# Swapping residues in an antibody Fv against a CMP/dCMP-type deaminase domain-containing protein

The target is a CMP/dCMP-type deaminase domain-containing protein, with this sequence: MNDQGKQFLKLAIEQAKKSVEQGGFPAGAVIVKDGKIVSKAVSIGFIHNDPSGHAETAAIREACKSLKTVNLEDAVMYESIECCVMCFSVAYWAGVSKIVYACKKTPEMVAKHYYEGTTNNLTLNNENNRQIELVFASEFEQESLKVIQDWESQGGFNKK

The starting Fv, numbered sequentially along each chain: VH: EVQLVQSGAEVKKPGSSVKVSCKASGGSFSGTIDNWVRQAPGQGLEWMGGIIPEYGSTNYAQKFQGRVTITADESTSTAYMELSSLRSEDTAVYFCARLEFKDGKIRDIWGQGTMVTVSS VL: QSVLTQPPSASGTPGLRVTISCSGSSSNIGVYDVNWYQHLPGTAPKLLIHSNNKRASGVPDRFSGSKSGTSASLAISGLQSEDEADYYCAAYDSSLDETVFGGGTKLTVL

Predicted starting complex, target first:
């Protein structure tokens, strides 16, 4: 991953921090097309009473709105945490070409209900008639996990 | 409180299989990970594998891949670990251990252990 | 060979402080939380510390944990004779997709 890609992924992690500051789940996403940021988003479902309002879906919606298209061909989505089945499928339908993520889905996260279940995105991707390039940026995993760990230490979903 | 009760001690011949049960009294599968850990005589704790019982999703230590099978039965609140092709070095105490993630807290619950002896 | 490295033994004097180290890598301790277990032979292991530095329910405050980089440490202050046990660190390892334990440290109280 080049220096520009690293900066975009760090920005997605900063969106996750912003999400926590606003009372949301620690997830952030950035959509890039032709080397330019088209959109960035935090988790907004709780603000809009919208169960689909995950950071990834929100970023894709804003990118499509901004570019006046439903097709984000050649766009790269940078995300602080591996997307769920819903957000992966939204990226598919939007024609996203590549997803770069800083933090893997882990068994503990699944047990804590941070994800809907155990579906492996690589397996799901291979079953689709168009594949999205999936890139795990392991060098950023500690930084992204720290955002989640800090949110958990403040009570996570049980914050009062 | 939740307790994990394991099946009793077993003596097995080389080449056979053993299936150890671990029954939870109370609690639910939701928000838990069940781990299987063994200790051979004079040795340290060794992680064998785990299951997210709510979903049936398993991970196995590479050393045991192909010989270990971990399952969970929600209707009986029981997890199982089966180890096949037993050898004398599989003689150990086998523990089930549950990590429970509830109300922002982590609880750790261990079964009493099951001695498995492999000898001819 | 354990993925997480602990000294095989440690000793301490009643009333004083002892530390037990656990050395890992960027694929485990460097990223994921460390748990510490106390194991008295003939019993089941007991969780002492979770989330690097948080005591489990019922654990005396003389037990503490810390983490720096790829290493973790368990400290026991006001050492007591009943603290004589085996101590294990554990963490998730993303490269193995496994939970890994240290080799264990036998603590003797003299």
């Amino acid at each position: 991953m080049n220096d520009q890609g690293k900066q975009f992924l760090k920005l997605a992690i900063e969106q996750a921090k912003k999400s926590v500051e606003q009372g949301g789940f620690p997830a952030g996403a950035v959509i890039v097309k032709d080397g330019k940021i088209v959109s960035k988003a935090v988790s907004i479902g709780f603000i809009h009473n919208d169960p689909s309002g995950h950071a990834e879906t929100a970023a894709i919606r804003e990118a499509c709105k901004s570019l006046k298209t439903v097709n984000l061909e050649d766009a790269v989505m940078y995300e602080s945490i591996e997307c769920c089945v819903m957000c992966f499928s939204v990226a598919y339908w939007a024609g996203v070409s590549k997803i770069v993520y800083a933090c893997k889905k882990t068994p503990e996260m699944v047990a804590k209900h941070y994800y809907e279940g155990t579906t492996n995105n690589l397996t799901l991707n291979n079953e689709n008639n168009r594949q999205i390039e999936l890139v795990f940026a392991s060098e950023f995993e500690q930084e992204s996990l720290k955002v989640i760990q800090d949110w958990e230490s403040q009570g996570g979903f049980n914050k009062k | 409180e939740v307790q994990l009760v394991q099946s009793g001690a077993e003596v097995k011949k080389p080449g056979s299989s053993v299936k150890v049960s671990c029954k939870a009294s109370g609690g639910s599968f939701s928000g838990t990970i069940d781990n299987w850990v063994r200790q051979a005589p004079g040795q340290g704790l060794e992680w064998m594998g785990g299951i997210i019982p709510e979903y049936g999703s398993t991970n196995y230590a590479q050393k045991f891949q192909g010989r270990v099978t971990i399952t969970a039965d929600e209707s009986t609140s029981t997890a199982y670990m089966e180890l096949s092709s037993l050898r004398s070095e599989d003689t150990a105490v086998y523990f089930c251990a549950r990590l429970e993630f509830k109300d922002g807290k982590i609880r750790d619950i261990w079964g009493q252990g099951t001695m498995v002896t492999v000898s001819s | 060979q354990s993925v997480l490295t602990q000294p095989p033994s440690a000793s301490g004097t009643p009333g004083l402080r002892v530390t037990i180290s656990c050395s890992g890598s960027s694929s485990n301790i460097g990223v994921y939380d460390v748990n510490w277990y106390q194991h008295l032979p003939g019993t089941a292991p007991k969780l002492l510390i979770h989330s690097n530095n948080k005591r489990a329910s019922g654990v005396p405050d003389r037990f503490s944990g810390s983490k720096s980089g790829t290493s973790a440490s368990l400290a026991i202050s006001g050492l007591q004779s009943e603290d004589e046990a085996d101590y294990y660190c554990a963490a998730y390892d993303s490269s193995l997709d496994e939970t890994v334990f240290g080799g264990g440290t036998k603590l003797t109280v003299l």

All structures and effects on binding described here are computed predictions, not experimental measurements.

## 1. Heavy Ile52Gly/Asp103Phe

The mutant carrying heavy Ile52Gly/Asp103Phe underperforms the starting design by a wide margin in silico. Ile52, in CDR-H2, normally rests against the target's Pro107, Val110 and Ala111, while Asp103, in CDR-H3, only grazes its Asn158. The mutant cannot be placed reliably on the target, so we have no new contacts to read. Stripping a branched side chain from a hydrophobic patch is a plausible cause, but Phe103 could also contribute. The starting design remains the template for further swaps.

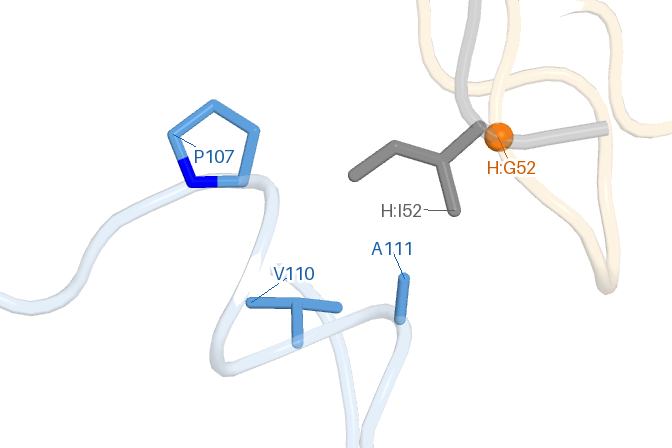
Heavy Ile52Gly laid onto the starting pose beside target Pro107, Val110 and Ala111, with the old side chain gray, the new one orange and target residues blue. Throughout, dashed lines are the polar contacts of just the one model drawn; the text goes by what most predictions agree on, which may be fewer bonds.

## 2. Light Ser94Asn

With light Ser94Asn, in CDR-L3, the Fv outperforms the template in silico. Serine barely reaches the target's Lys104 and Glu141. Asparagine hydrogen-bonds to Lys104 through its backbone, forms a hydrogen bond with Glu141 and lies against Phe136. Nearby, light Asp97 gains a salt bridge to Lys104, although heavy Tyr55 loses its packing on target Gly117. A longer, neutral polar side chain seems well suited to this mixed surface. This mutant becomes the template.

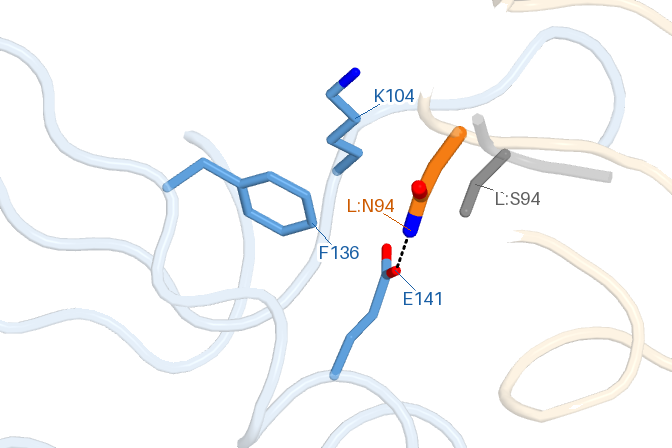
Light Ser94Asn with target Lys104, Phe136 and Glu141.

## 3. Light Asp97Glu

Light Asp97Glu underperforms the template in silico. Both acids form the salt bridge from CDR-L3 to target Lys104, so the contacts do not explain the difference. Glutamate's extra methylene may make the pairing less comfortable or more costly to hold still. Asp97 stays.

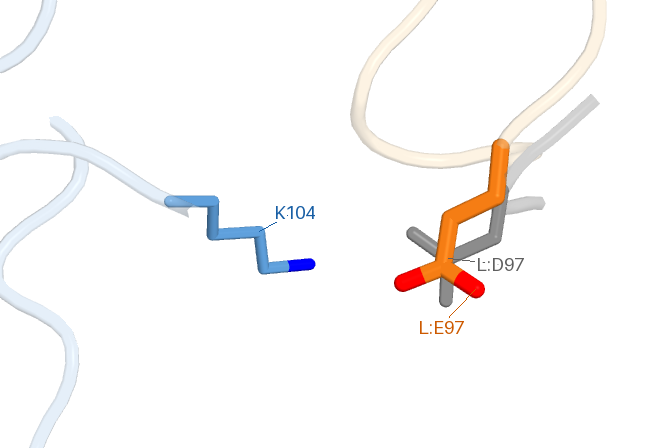
Light Asp97Glu with target Lys104.

## 4. Heavy Gly31Arg/Leu99Thr/Asp103Pro

Together, heavy Gly31Arg/Leu99Thr/Asp103Pro give a mutant that outperforms the template in silico. In CDR-H1, Gly31 only brushes the target's Ala111 and His113, whereas arginine packs along Lys112 and His113 and hydrogen-bonds to the Lys112 backbone. Its long stem supplies contact surface, and its tip can donate to a backbone carbonyl.

In CDR-H3, position 99 makes no lasting target contact either way, and Pro103 merely skims target Asn158. Arg31 is the most visible explanation, but the other swaps could act through loop shape, so the credit is shared. All three enter the template.

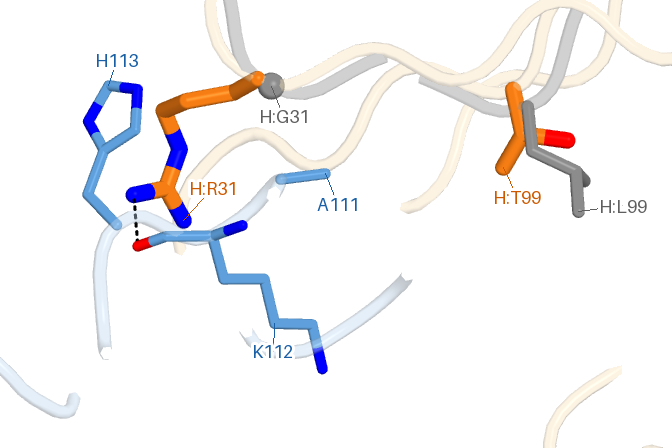
Heavy Gly31Arg and Leu99Thr with target Ala111, Lys112 and His113.

## 5. Heavy Pro53Leu/Gly56Leu

Next comes heavy Pro53Leu/Gly56Leu, which outperforms the template in silico. Neither CDR-H2 position holds a steady contact with the target before or after, leaving the gain unexplained by contacts. Replacing proline and glycine alters backbone preferences, which might help present the neighboring Ile52, Glu54 and Tyr55. Both leucines are carried forward.

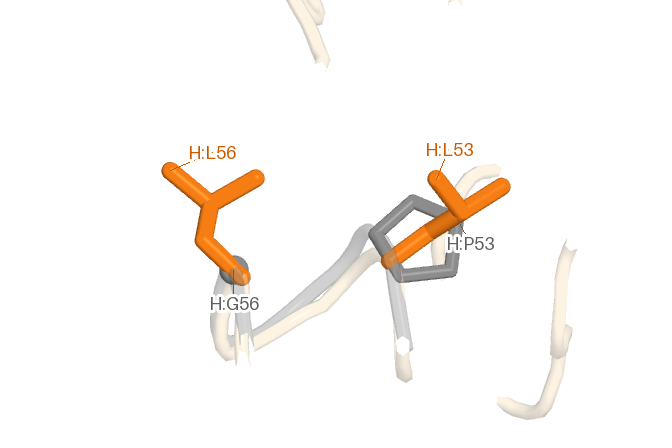
Heavy Pro53Leu and Gly56Leu, with no target residue close enough to draw.

## 6. Heavy Phe101Leu with light Tyr32Met

Combining heavy Phe101Leu with light Tyr32Met yields a mutant that badly underperforms in silico. Phe101, in CDR-H3, covers the target's Glu108, Ala111 and Lys112, and leucine no longer covers Ala111. Tyr32, in CDR-L1, hydrogen-bonds to target Glu141 and leans on Leu145. Methionine lacks the hydroxyl and only grazes those residues and Thr106.

Heavy Arg31 also trades its packing on Lys112 for a hydrogen bond to His113, and light Asn94 comes off Phe136. The loss of either ring could be responsible, and the template keeps both.

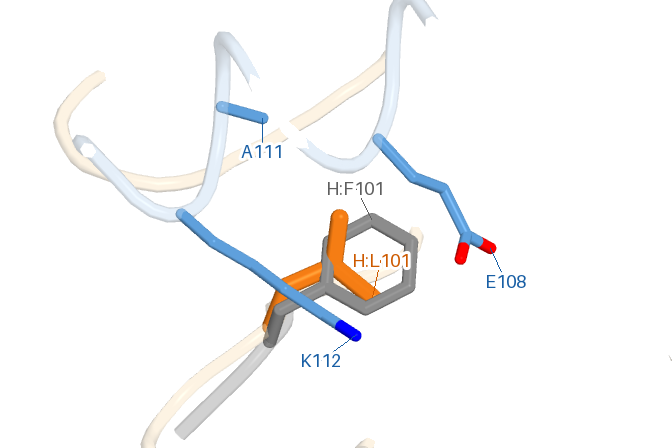
Heavy Phe101Leu with target Glu108, Ala111 and Lys112.

## 7. Heavy Arg31Gly/Ser57Glu with light Ser95Ile

The mutant with heavy Arg31Gly/Ser57Glu and light Ser95Ile underperforms the template in silico. Returning to glycine gives up the packing across target Ala111, Lys112 and His113, along with the hydrogen bond to the Lys112 backbone. Glu57, in CDR-H2, keeps serine's packing on target Thr118 and adds a hydrogen bond, but heavy Tyr55 loses Thr118 and heavy Phe101 loses Ala111. Light position 95 stays clear of the target.

This fits a useful role for Arg31, though it does not isolate one. None of the swaps is kept.

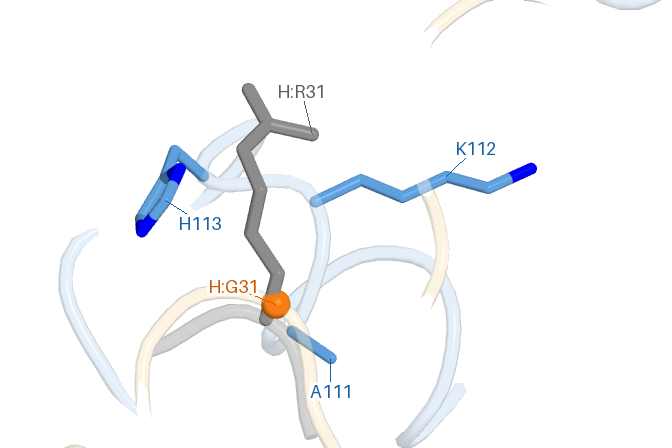
Heavy Arg31Gly with target Ala111, Lys112 and His113.

## 8. Heavy Phe101Lys with light Val31Tyr/Asn94Lys

Heavy Phe101Lys plus light Val31Tyr/Asn94Lys severely underperforms in silico. No trustworthy pose emerges, so we can only consider what is disturbed: Phe101 on the target's helix, CDR-L1 Val31 against target Glu141 and Gln142, and Asn94 among target Lys104, Phe136 and Glu141. Each new lysine could end up near a target lysine, and tyrosine may be too bulky for valine's place. These possibilities cannot be separated, and the template stands.

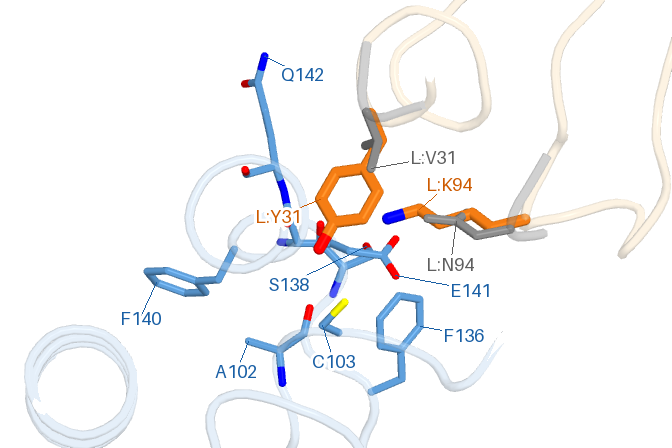
Light Val31Tyr and Asn94Lys laid onto the template's pose, with target Ala102, Cys103, Phe136, Ser138, Phe140, Glu141 and Gln142.

## 9. Light Asn94Asp

On its own, light Asn94Asp underperforms the template in silico. The backbone hydrogen bond to target Lys104 survives, but the packing on Phe136 and the hydrogen bond to Glu141 do not. Aspartate has nearly the same shape as asparagine, yet it replaces a hydrogen-bond donor with a negative charge close to Glu141. Repulsion is the likely cost, and Asn94 is retained.

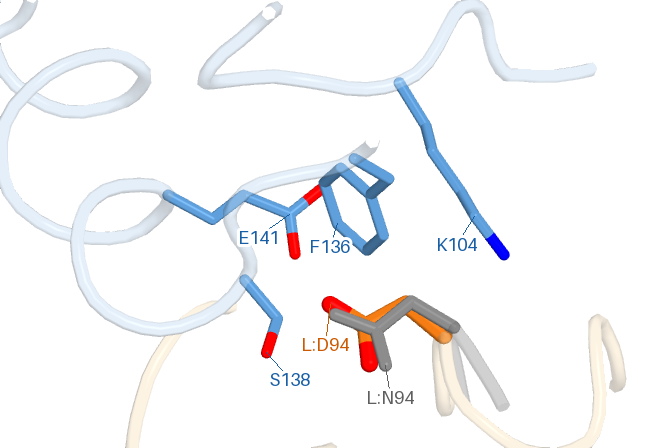
Light Asn94Asp with target Lys104, Phe136, Ser138 and Glu141.

## 10. Heavy Pro103Phe with light Asp33Val/Asp97Phe

When heavy Pro103Phe joins light Asp33Val/Asp97Phe, the Fv underperforms by a large margin in silico. The hydrogen bond from CDR-L1 Asp33 to target Gln149 disappears, as do Asp97's salt bridge to Lys104 and Pro103's faint touch on Asn158. None of the replacements finds a stable partner.

The pose shifts, and heavy Arg31, Glu54 and Tyr55 lose packing on target Lys112, His113 and Thr118, respectively. The aspartates may help fix the Fv's orientation, though Phe103 could share the blame. The template is unchanged.

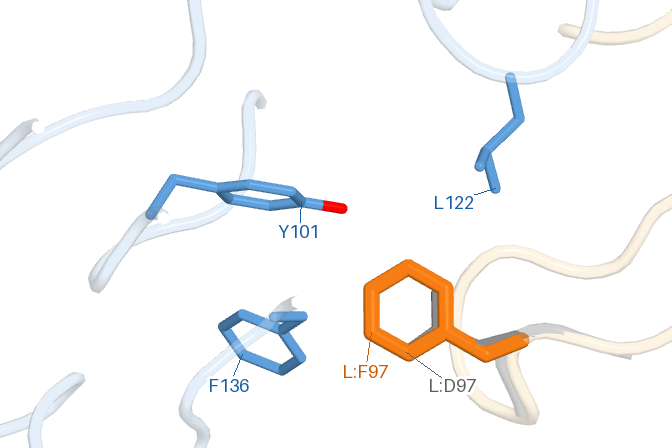
Light Asp97Phe, with the old binder laid onto the new pose, near target Tyr101, Leu122 and Phe136.

## 11. Light Asp97Trp

In silico, light Asp97Trp greatly underperforms the template. The indole barely meets target Lys104, where aspartate makes a salt bridge, and light Asn94 loses its packing on target Phe136. Aromatic bulk appears to be a poor substitute for charge here and may unsettle CDR-L3. The swap is dropped.

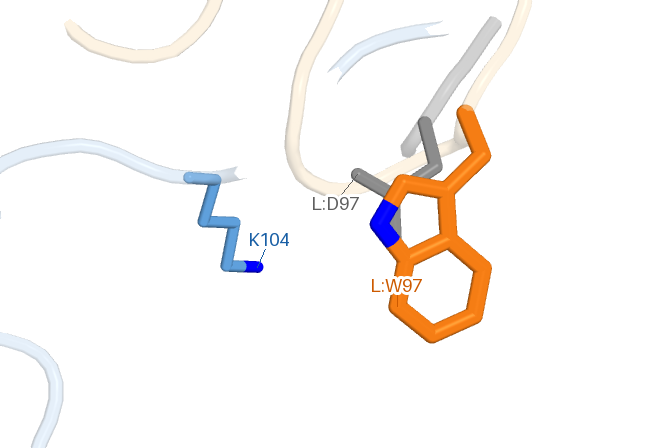
Light Asp97Trp with target Lys104.

## 12. Heavy Arg31Leu/Glu54Asn with light Tyr32Arg

This mutant, heavy Arg31Leu/Glu54Asn with light Tyr32Arg, underperforms the template substantially in silico. Leu31 still packs against target Lys112 and His113 but gives up Ala111 and the hydrogen bond. Glu54 both hydrogen-bonds to and packs against His113, which the shorter asparagine hardly reaches.

Arg32 forms a salt bridge with target Glu141 and a hydrogen bond to the Lys104 backbone, but abandons Leu145. Light Val31 and Asn94 also lose packing on target Gln142 and Phe136. The new polar contacts apparently cannot offset losses across both chains, and the template stays.

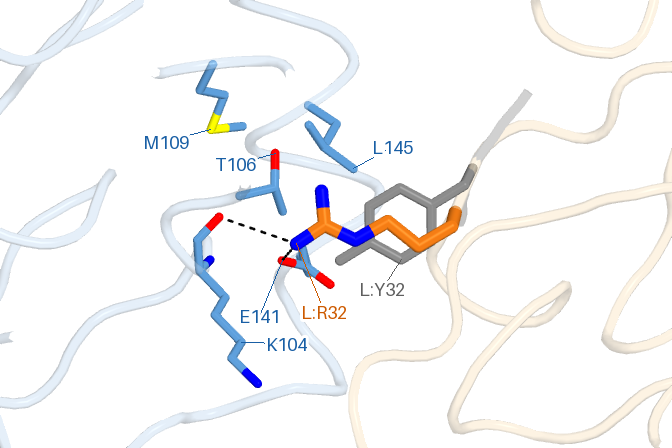
Light Tyr32Arg with target Lys104, Thr106, Met109, Glu141 and Leu145.

## 13. Heavy Phe101Glu

Heavy Phe101Glu alone sharply underperforms in silico. Glutamate keeps none of the ring's packing on target Glu108, Ala111 and Lys112. Heavy Arg31 loses its packing on Lys112 while gaining a hydrogen bond to His113, and heavy Tyr55 leaves target Thr118. Despite its charged residues, this patch seems to want a broad nonpolar face, which also fits the mutants containing Leu101 and Lys101. Phe101 remains.

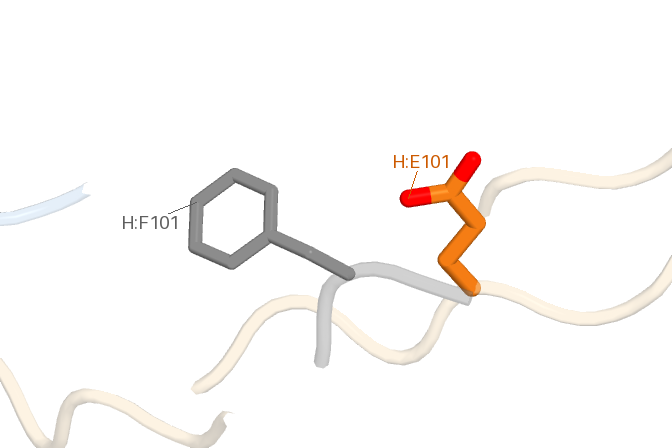
Heavy Phe101Glu, with the old binder laid onto the new pose and no target residue close enough to draw.

## 14. Light Asp97Lys

The charge reversal light Asp97Lys underperforms the template by far in silico. The salt bridge to target Lys104 is gone, and Lys97 makes no lasting contact, probably because like charges repel. Light Tyr32 gains packing on target Thr106, but heavy Arg31, heavy Tyr55 and light Val31 lose theirs on Lys112, Thr118 and Gln142. Asp97 is kept.

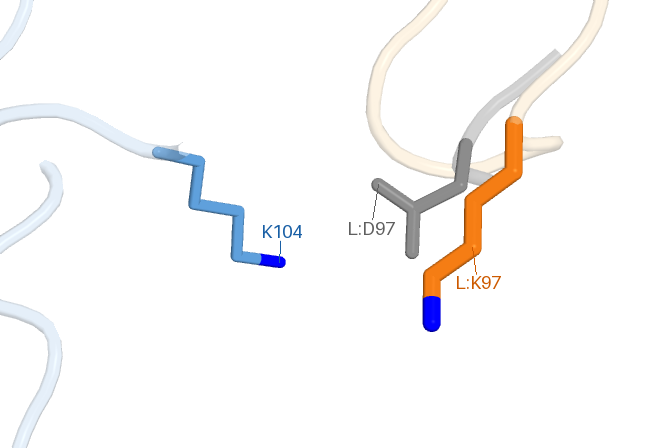
Light Asp97Lys with target Lys104.

## The resulting design

The best design is the template established by mutant 5, carrying heavy Gly31Arg/Pro53Leu/Gly56Leu/Leu99Thr/Asp103Pro and light Ser94Asn. It far outperforms the starting Fv in silico, with a confidently predicted interface.

Its sequence: VH: EVQLVQSGAEVKKPGSSVKVSCKASGGSFSRTIDNWVRQAPGQGLEWMGGIILEYLSTNYAQKFQGRVTITADESTSTAYMELSSLRSEDTAVYFCARTEFKPGKIRDIWGQGTMVTVSS VL: QSVLTQPPSASGTPGLRVTISCSGSSSNIGVYDVNWYQHLPGTAPKLLIHSNNKRASGVPDRFSGSKSGTSASLAISGLQSEDEADYYCAAYDNSLDETVFGGGTKLTVL

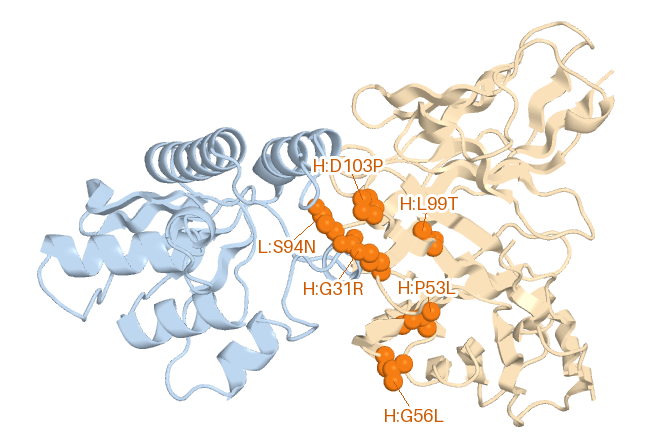
The whole final complex, with the target pale blue, the binder pale orange and side chains that differ from the start as orange spheres.

## What this target wants from a binder

On the heavy chain, the predictions favor nonpolar cover for the target's helix from Pro107 to Lys112, supplied by Ile33, Ile52 and Phe101. Beside these, Arg31 reaches the target's Lys112 backbone, Glu54 hydrogen-bonds to His113, and Tyr55 and Ser57 rest on the loop around Thr118. Among these positions, only Phe101 is tested alone.

On the light chain, single swaps give clearer predicted preferences: a neutral amide at 94 beside target Glu141 and Phe136, and a short acid at 97 opposite Lys104. The favored design also keeps Tyr92 on target Thr106 and Pro107, Val31 on Glu141 and Gln142, Tyr32 between Glu141 and Leu145, and Asp33 at Gln149.

The predictions disfavor an acid at heavy 101 or light 94, and a longer, aromatic or positive side chain at light 97. Combined swaps also caution against shrinking heavy Ile52 or replacing light Tyr32. Loop positions without target contacts are worth exploring, while a new hydrogen bond or salt bridge should be weighed against any packing lost around it.